# A nanobody against a bacterial toxin

Target, a bacterial toxin or one of its domains: MKAFCWDAEKNKQLKAERGVQFEQVVLAIQQGQLLDILQHHNPEKYPHQRIFIVKFNNYIYCVPFIEDDQTIFLKTIIPNRKMTKRYRGS

Starting nanobody, numbered sequentially along its chain: QLQLVESGGGLVQAGGSLRLSCTASGSVSRMGWFRQGPGKEREFVAVIFWRSGTPYYVDSVKGRFTISRDNAKNTLYLQMNSLKSEDTAVYYCAANRRPGDADYRYWGKGTRVTVSS

Predicted structure:
Amino acid sequence: MKAFCWDAEKNKQLKAERGVQFEQVVLAIQQGQLLDILQHHNPEKYPHQRIFIVKFNNYIYCVPFIEDDQTIFLKTIIPNRKMTKRYRGS
Amino acid sequence: QLQLVESGGGLVQAGGSLRLSCTASGSVSRMGWFRQGPGKEREFVAVIFWRSGTPYYVDSVKGRFTISRDNAKNTLYLQMNSLKSEDTAVYYCAANRRPGDADYRYWGKGTRVTVSS
């Protein structure tokens, strides 16, 4: 089973600067608020990276991650107005 | 509008297998399975993103359950192997028609899975 992990200093930075943290991403995924999993937009440069599209705080976030045999490493949390509009639908 | 009809639940011995099905009456952007065990809150199990066929599973079922779809039949499947007593629950099919709606708007009535020792 794979564990979610991240850089602790990046998590502190995200909390201080954006009011979000990786624990919120994990909870959203566990609660079924995973809207999509996308390929990285530059797969030639980052072939082992994908992007979780998740909802929390009434907003949609792009969360790039790297997956290996034992872990899912969450890199950052990007709020995105264009992605929010794309995935809010109706 | 969108109707979801589950089937395939039943009584099975621990270590056994079941396959759940859910047929949707119209187009979907994603479909998934939730379950509610006795005395527990409903919990997410697995999802498939319809266009890509990409699945995602909670850790407790990864390696034992396989979610899949048949586009021609508009049907979602959950193959459940190596069943444990903790998998005992009512299993609900859920879906969204639009990719941006984070809340699942459409739900089946559920199908009961009982795993006995």

Every structure here, and every gain, loss or lack of change in binding, was computed rather than measured.

## Variant 1

The bottom line on R to Y at position 51 with D to G at position 101 was much poorer predicted binding, so the starting design remained the running best. The binder's R51 had made no lasting contact, and D101 had only grazed the toxin's L35 and Y87. Such sparse contacts did not explain why the variant could not be placed reliably.

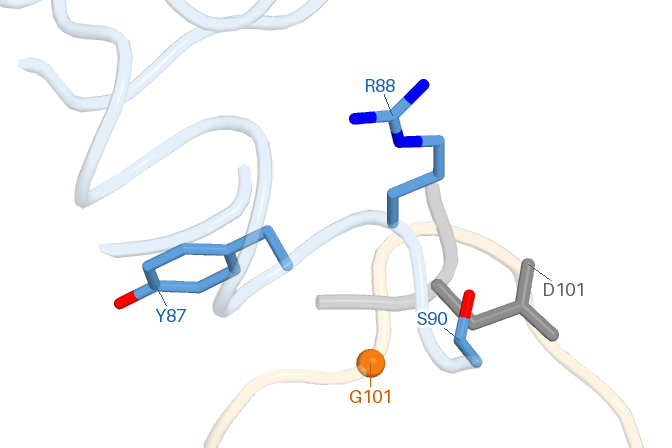
D (gray) to G (orange) at position 101, with toxin residues Y87, R88 and S90 in blue. The close-ups each come from a single predicted structure, whose polar contacts are dashed; a bond that most other predictions lack is treated as absent in the text.

## Variant 2

Swapped into the running best, P to L at position 55 and G to M at position 100 left predicted binding about the same, and neither was kept. Position 55 stayed out of regular contact. Methionine lay against the toxin's M83 and R86, whereas glycine had brushed I60, R86 and Y87, but the extra packing brought no net benefit.

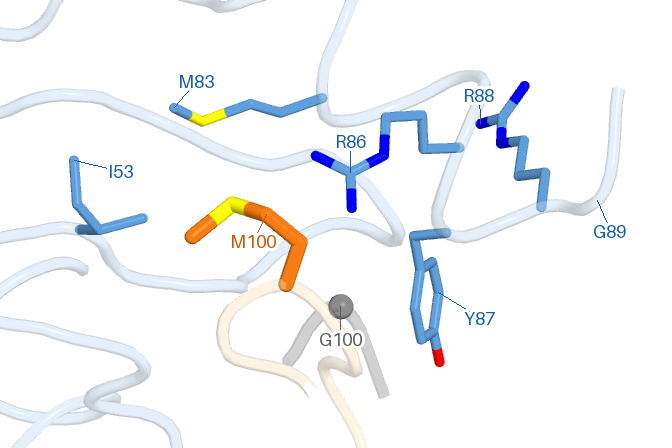
G to M at position 100, with toxin M83, R86 and Y87.

## Variant 3

Once D to P at position 103 and Y to Q at position 104 were introduced, the nanobody was predicted to be a far weaker binder, and both were dropped. The original residues had only skimmed toxin Q33 and G32, respectively. No dependable binding mode emerged, perhaps because proline distorted the binder's loop.

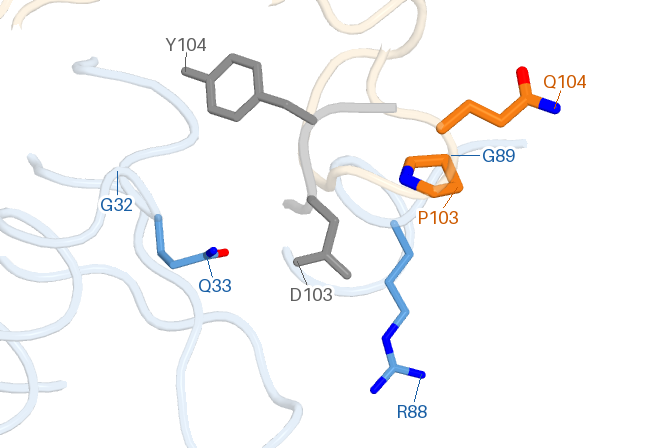
D to P at position 103 and Y to Q at position 104, overlaid on the earlier pose, with toxin G32 and Q33.

## Variant 4

In this binder, F to Y at position 49 with R to S at position 98 sharply reduced predicted binding and was discarded. The binder's F49 had rested on toxin L34, L35, D36 and I37, while R98 hardly reached toxin S90. The variant's placement was uncertain; burying an unpartnered hydroxyl may have contributed.

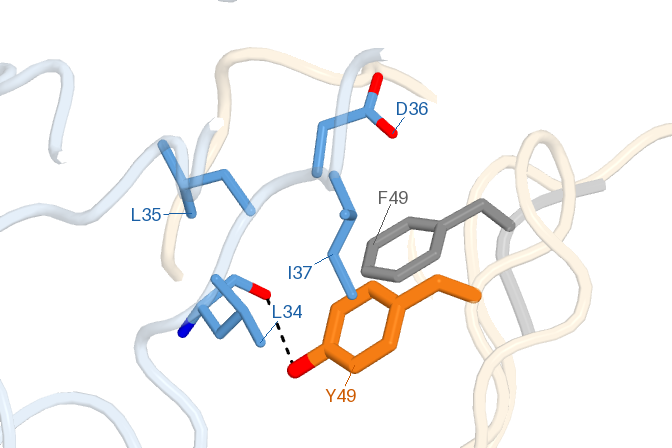
F to Y at position 49, with toxin L34 through I37.

## Variant 5

As far as predicted binding went, P to I at position 55 with Y to M at position 56 was beneficial, giving a new running best. Position 55 still had no regular partner. Methionine kept tyrosine's contacts with toxin I29 and L34 and exchanged I37 for F52, a nonpolar setting suited to its flexible chain.

Elsewhere, hydrogen bonds appeared from binder R30 to the toxin's L35 backbone, from T54 to toxin R50, and from the Y57 backbone to toxin Q30, while binder A102 left toxin K55. Removing proline may have let the neighboring backbone settle, although neither change was tested alone.

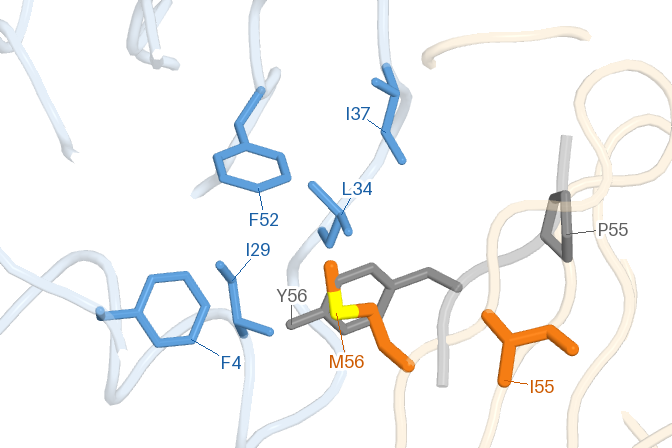
Y to M at position 56 and P to I at position 55, with toxin I29, L34 and F52.

## Variant 6

For F to I at position 49 with G to I at position 100, the bottom line was far poorer predicted binding, and neither was retained. No trustworthy complex emerged. Branched isoleucine may have fitted toxin L34 through I37 less well than a flat ring, or crowded the spot where glycine had skirted toxin L35, D36, M83 and Y87.

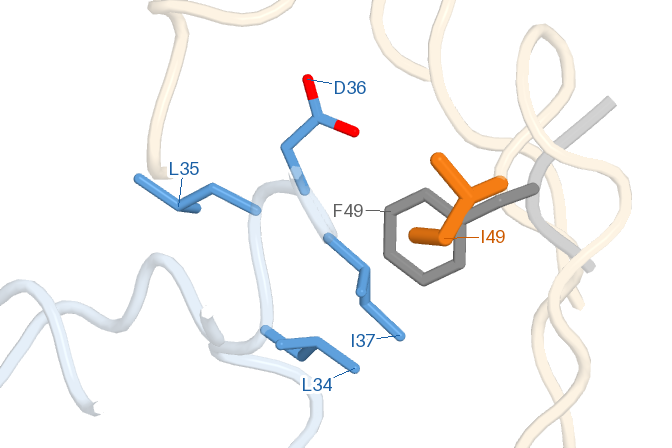
F to I at position 49, with toxin L34 through I37.

## Variant 7

Placed in the running best, F to K at position 49 and G to M at position 100 severely impaired predicted binding and were set aside. The variant found no clear seat on the toxin. Since M100 had been tolerated in variant 2, the likelier cause was a charged lysine replacing the ring beside toxin L34, L35 and I37.

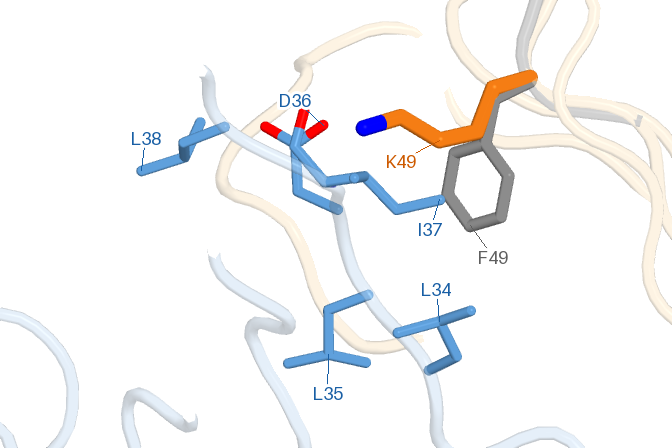
F to K at position 49, overlaid on the earlier pose, with toxin L34 through L38.

## Variant 8

Once R to Y at position 30 and T to D at position 54 were made, the modelled binder became much weaker, and the running best stood. Aspartate stayed against toxin I37 and turned the hydrogen bond with toxin R50 into a salt bridge. Tyrosine, however, lost arginine's bond to the toxin's L35 backbone and most of its packing there, which may have outweighed the new ion pair.

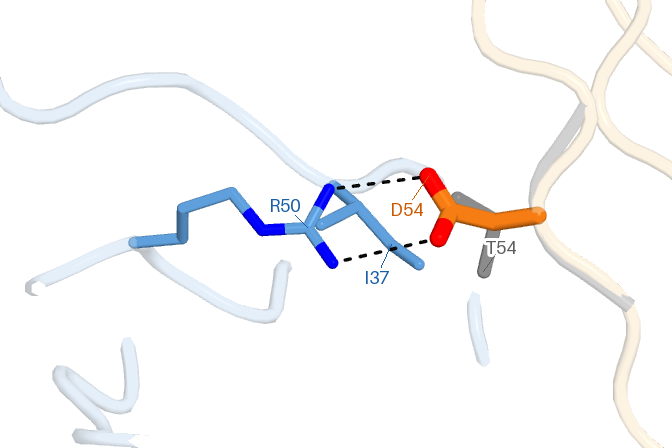
T to D at position 54, with toxin I37 and R50.

## Variant 9

In this binder, A to I at position 102 with Y to T at position 104 greatly reduced computed binding and was dropped. Alanine had leaned on toxin Y87, and tyrosine had grazed toxin G32. Without a reliable structure for the variant, the contacts left the loss unexplained.

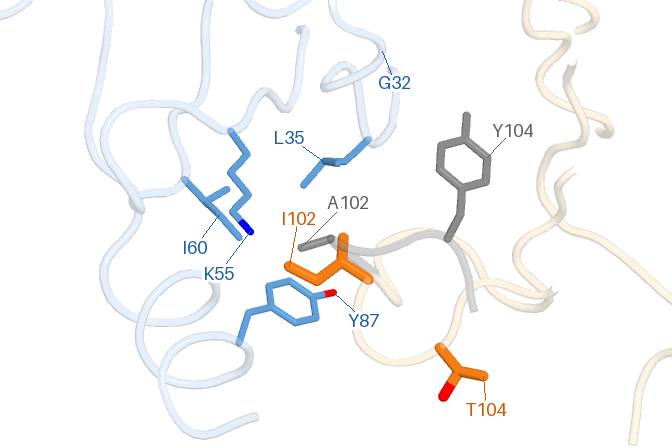
A to I at position 102 and Y to T at position 104, overlaid on the earlier pose, with toxin G32 and Y87.

## Variant 10

As far as expected binding went, F to Y at position 49 with A to L at position 102 was highly detrimental, and neither was kept. The changes affected contacts with toxin L34 through I37 and Y87, and left the complex ill defined. Y49 had now lost twice, suggesting, without proving, that its hydroxyl was unwelcome.

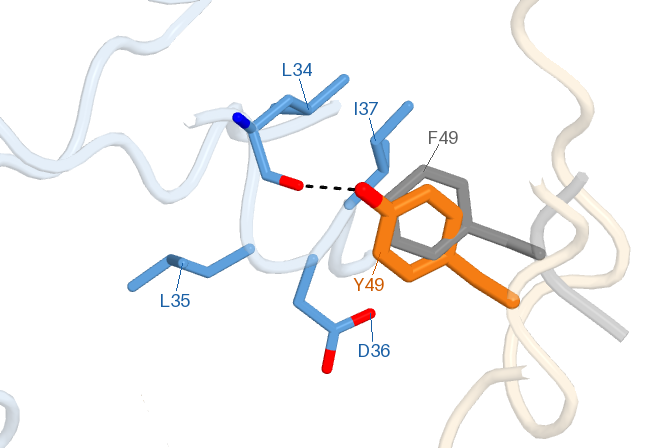
F to Y at position 49, with toxin L34 through I37.

## Variant 11

The verdict on R to E at position 30 with F to V at position 49 was much poorer predicted binding, and both were discarded. The binder adopted a different pose, with glutamate forming a salt bridge to toxin K75 and valine meeting toxin F73. Losing both original contacts around toxin L35 had probably unseated it.

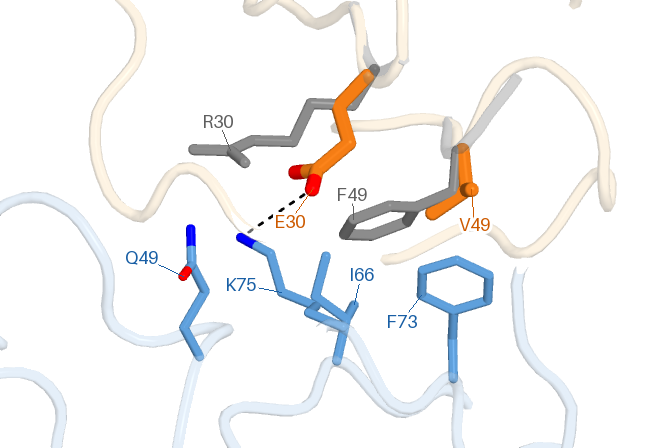
F to V at position 49 and R to E at position 30, with the old binder overlaid on the new pose beside toxin F73 and K75.

## Variant 12

Swapped into the running best, A to W at position 102 and D to H at position 103 boosted predicted binding and were carried forward. Where alanine had reached only toxin Y87, tryptophan also covered L35, D36, I53 and M83 and hydrogen-bonded to D36. Histidine traded aspartate's salt bridge with toxin K55 for packing on Y87 and S90, with hydrogen bonds to S90 and the Y87 backbone.

Binder R30 shifted its bond from the backbone of toxin L35 to that of L34, and the binder's Y57 and D59 backbones released toxin Q30. The broader contact plausibly repaid these losses.

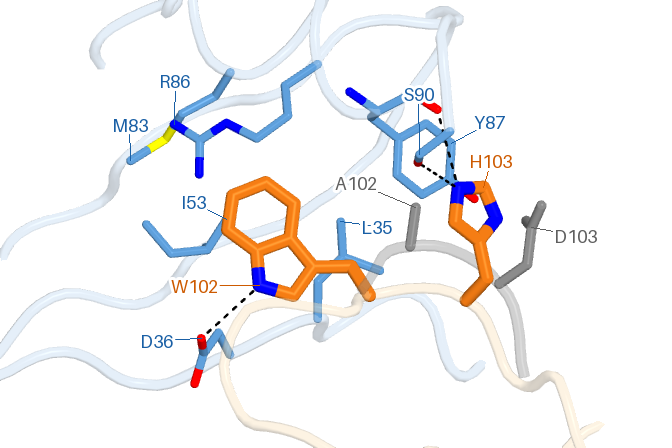
A to W at position 102 and D to H at position 103, with the old binder overlaid on the new pose beside toxin D36, Y87 and S90.

## Variant 13

With S to K at position 52 and M to G at position 56 introduced, the binder was predicted to be far weaker, and neither was retained. Its placement became doubtful. Glycine removed the side chain nestled among toxin F4, I29, L34 and F52, and lysine may have been repelled by toxin R50, which serine had brushed.

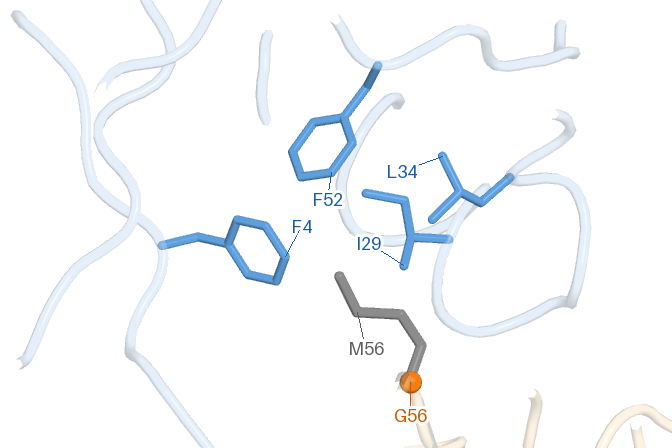
M to G at position 56, overlaid on the earlier pose, with toxin F4, I29, L34 and F52.

## Variant 14

In this binder, F to D at position 49 with R to Y at position 105 steeply reduced predicted binding and was dropped. No convincing complex formed in the model. Arginine had scarcely met toxin S90, so the likelier problem was a carboxylate facing the toxin's nonpolar L34, L35 and I37.

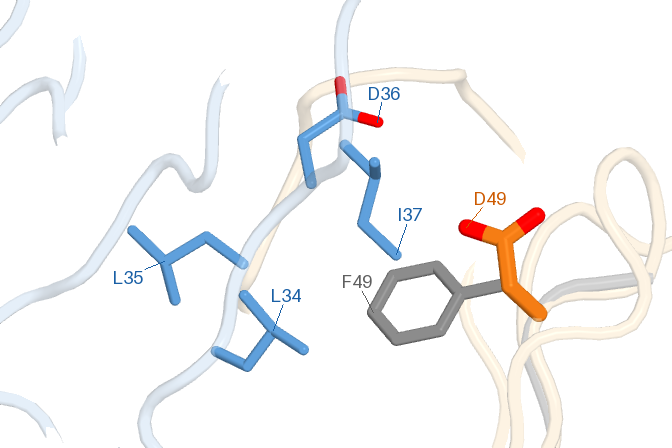
F to D at position 49, overlaid on the earlier pose, with toxin L34 through I37.

## Variant 15

For predicted binding, M to L at position 56, W to Y at position 102 and R to Q at position 105 were together strongly detrimental, and none was kept. The variant could not be reliably positioned. Arginine had only skimmed toxin S90, but leucine may have fitted poorly beside toxin L34 and F52, and tyrosine may have lacked tryptophan's breadth.

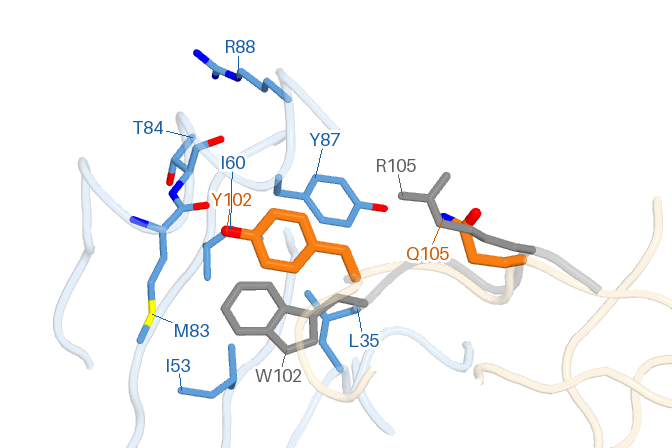
W to Y at position 102 and R to Q at position 105, overlaid on the earlier pose, with toxin L35, M83 and Y87.

## Variant 16

The upshot of M to F at position 56 with H to Y at position 103 was far poorer predicted binding, leaving the running best in place. The binding mode was unresolved. Phenylalanine may have sat awkwardly among toxin F4, I29, L34 and F52, or tyrosine may have disrupted histidine's bonds to toxin Y87 and S90.

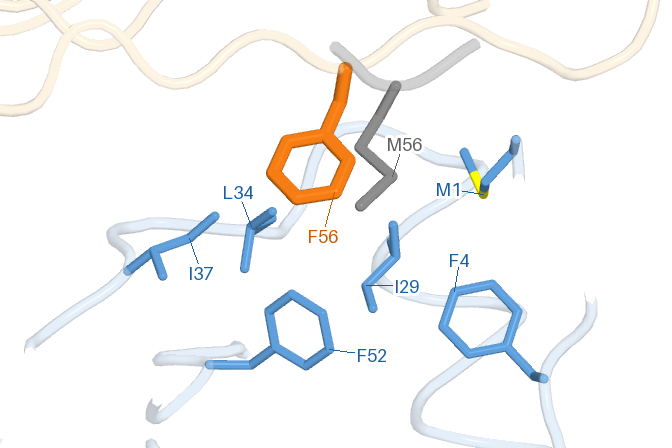
M to F at position 56, with toxin F4, I29, L34 and F52.

## Variant 17

Put into the running best, W to V at position 102 and H to V at position 103 badly impaired predicted binding and were discarded. No credible arrangement emerged. Two short, nonpolar side chains presumably could replace neither the rings' packing nor their hydrogen bonds to toxin D36, Y87 and S90.

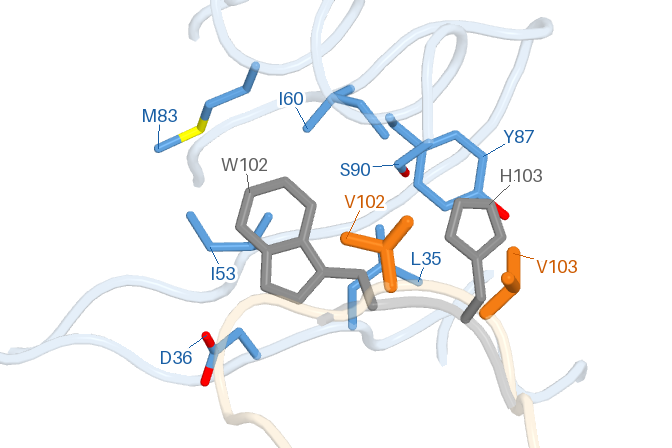
W to V at position 102 and H to V at position 103, overlaid on the earlier pose, with toxin D36, Y87 and S90.

## Variant 18

Once T to S at position 54, M to Y at position 56 and D to Q at position 101 were introduced, the nanobody was predicted to bind more tightly and became the running best. Serine exchanged threonine's packing on toxin I37 for a hydrogen bond to R50. Tyrosine kept toxin I29, L34 and F52 and swapped F4 for I37, showing that a ring could still fit there. Glutamine lightly touched toxin L35, Y87 and S90, where aspartate had lacked a partner.

Binder R30 returned from the toxin's L34 backbone to that of L35, and the binder's Y57 and D59 backbones regained toxin Q30. Binder W102 lost its packing on toxin L35 and its bond to D36. No single change could be credited.

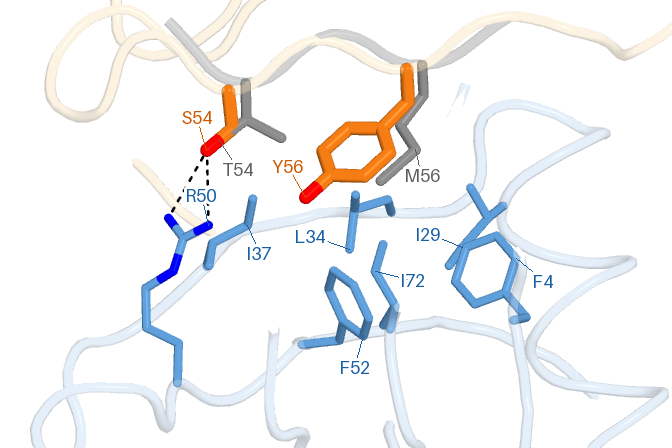
M to Y at position 56 and T to S at position 54, with toxin I29, L34, I37, R50 and F52.

## What the predictions favored

Variant 18 was the best overall, predicted to bind far better than the starting design: QLQLVESGGGLVQAGGSLRLSCTASGSVSRMGWFRQGPGKEREFVAVIFWRSGSIYYVDSVKGRFTISRDNAKNTLYLQMNSLKSEDTAVYYCAANRRPGQWHYRYWGKGTRVTVSS

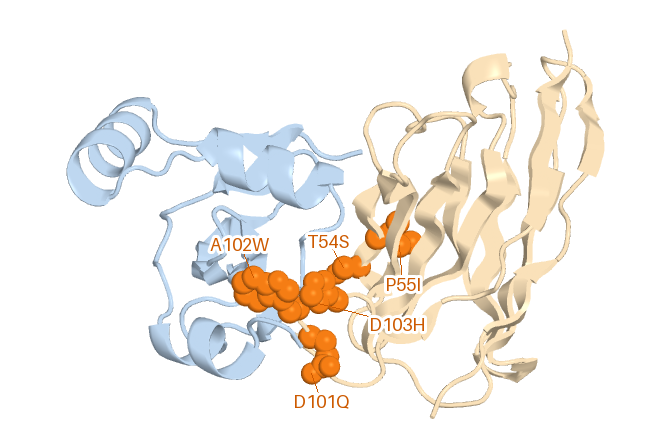
The final complex, with the toxin pale blue, the binder pale orange and side chains differing from the start as orange spheres.

The predictions favored a binder seated on the toxin's L34 through I37, with phenylalanine at position 49 covering that stretch and arginine at position 30 bonding to its backbone. Position 56 suited tyrosine or methionine against toxin I29, L34 and F52, and position 54 a small hydroxyl side chain near toxin R50. Tryptophan at position 102 and histidine at position 103 held the toxin's Y87 through S90, the tryptophan also reaching toxin K55 and N58 through I60. Binder F44, Y57 and D59 added support around toxin Q30, and the binder's G100 bonded backbone to backbone with toxin L35.

The predictions disfavored replacing binder F49 or R30, stripping position 56 to glycine, or shrinking W102, and new salt bridges did not rescue variants that lost R30. Because changes always came in groups, these preferences for individual positions remained inferences.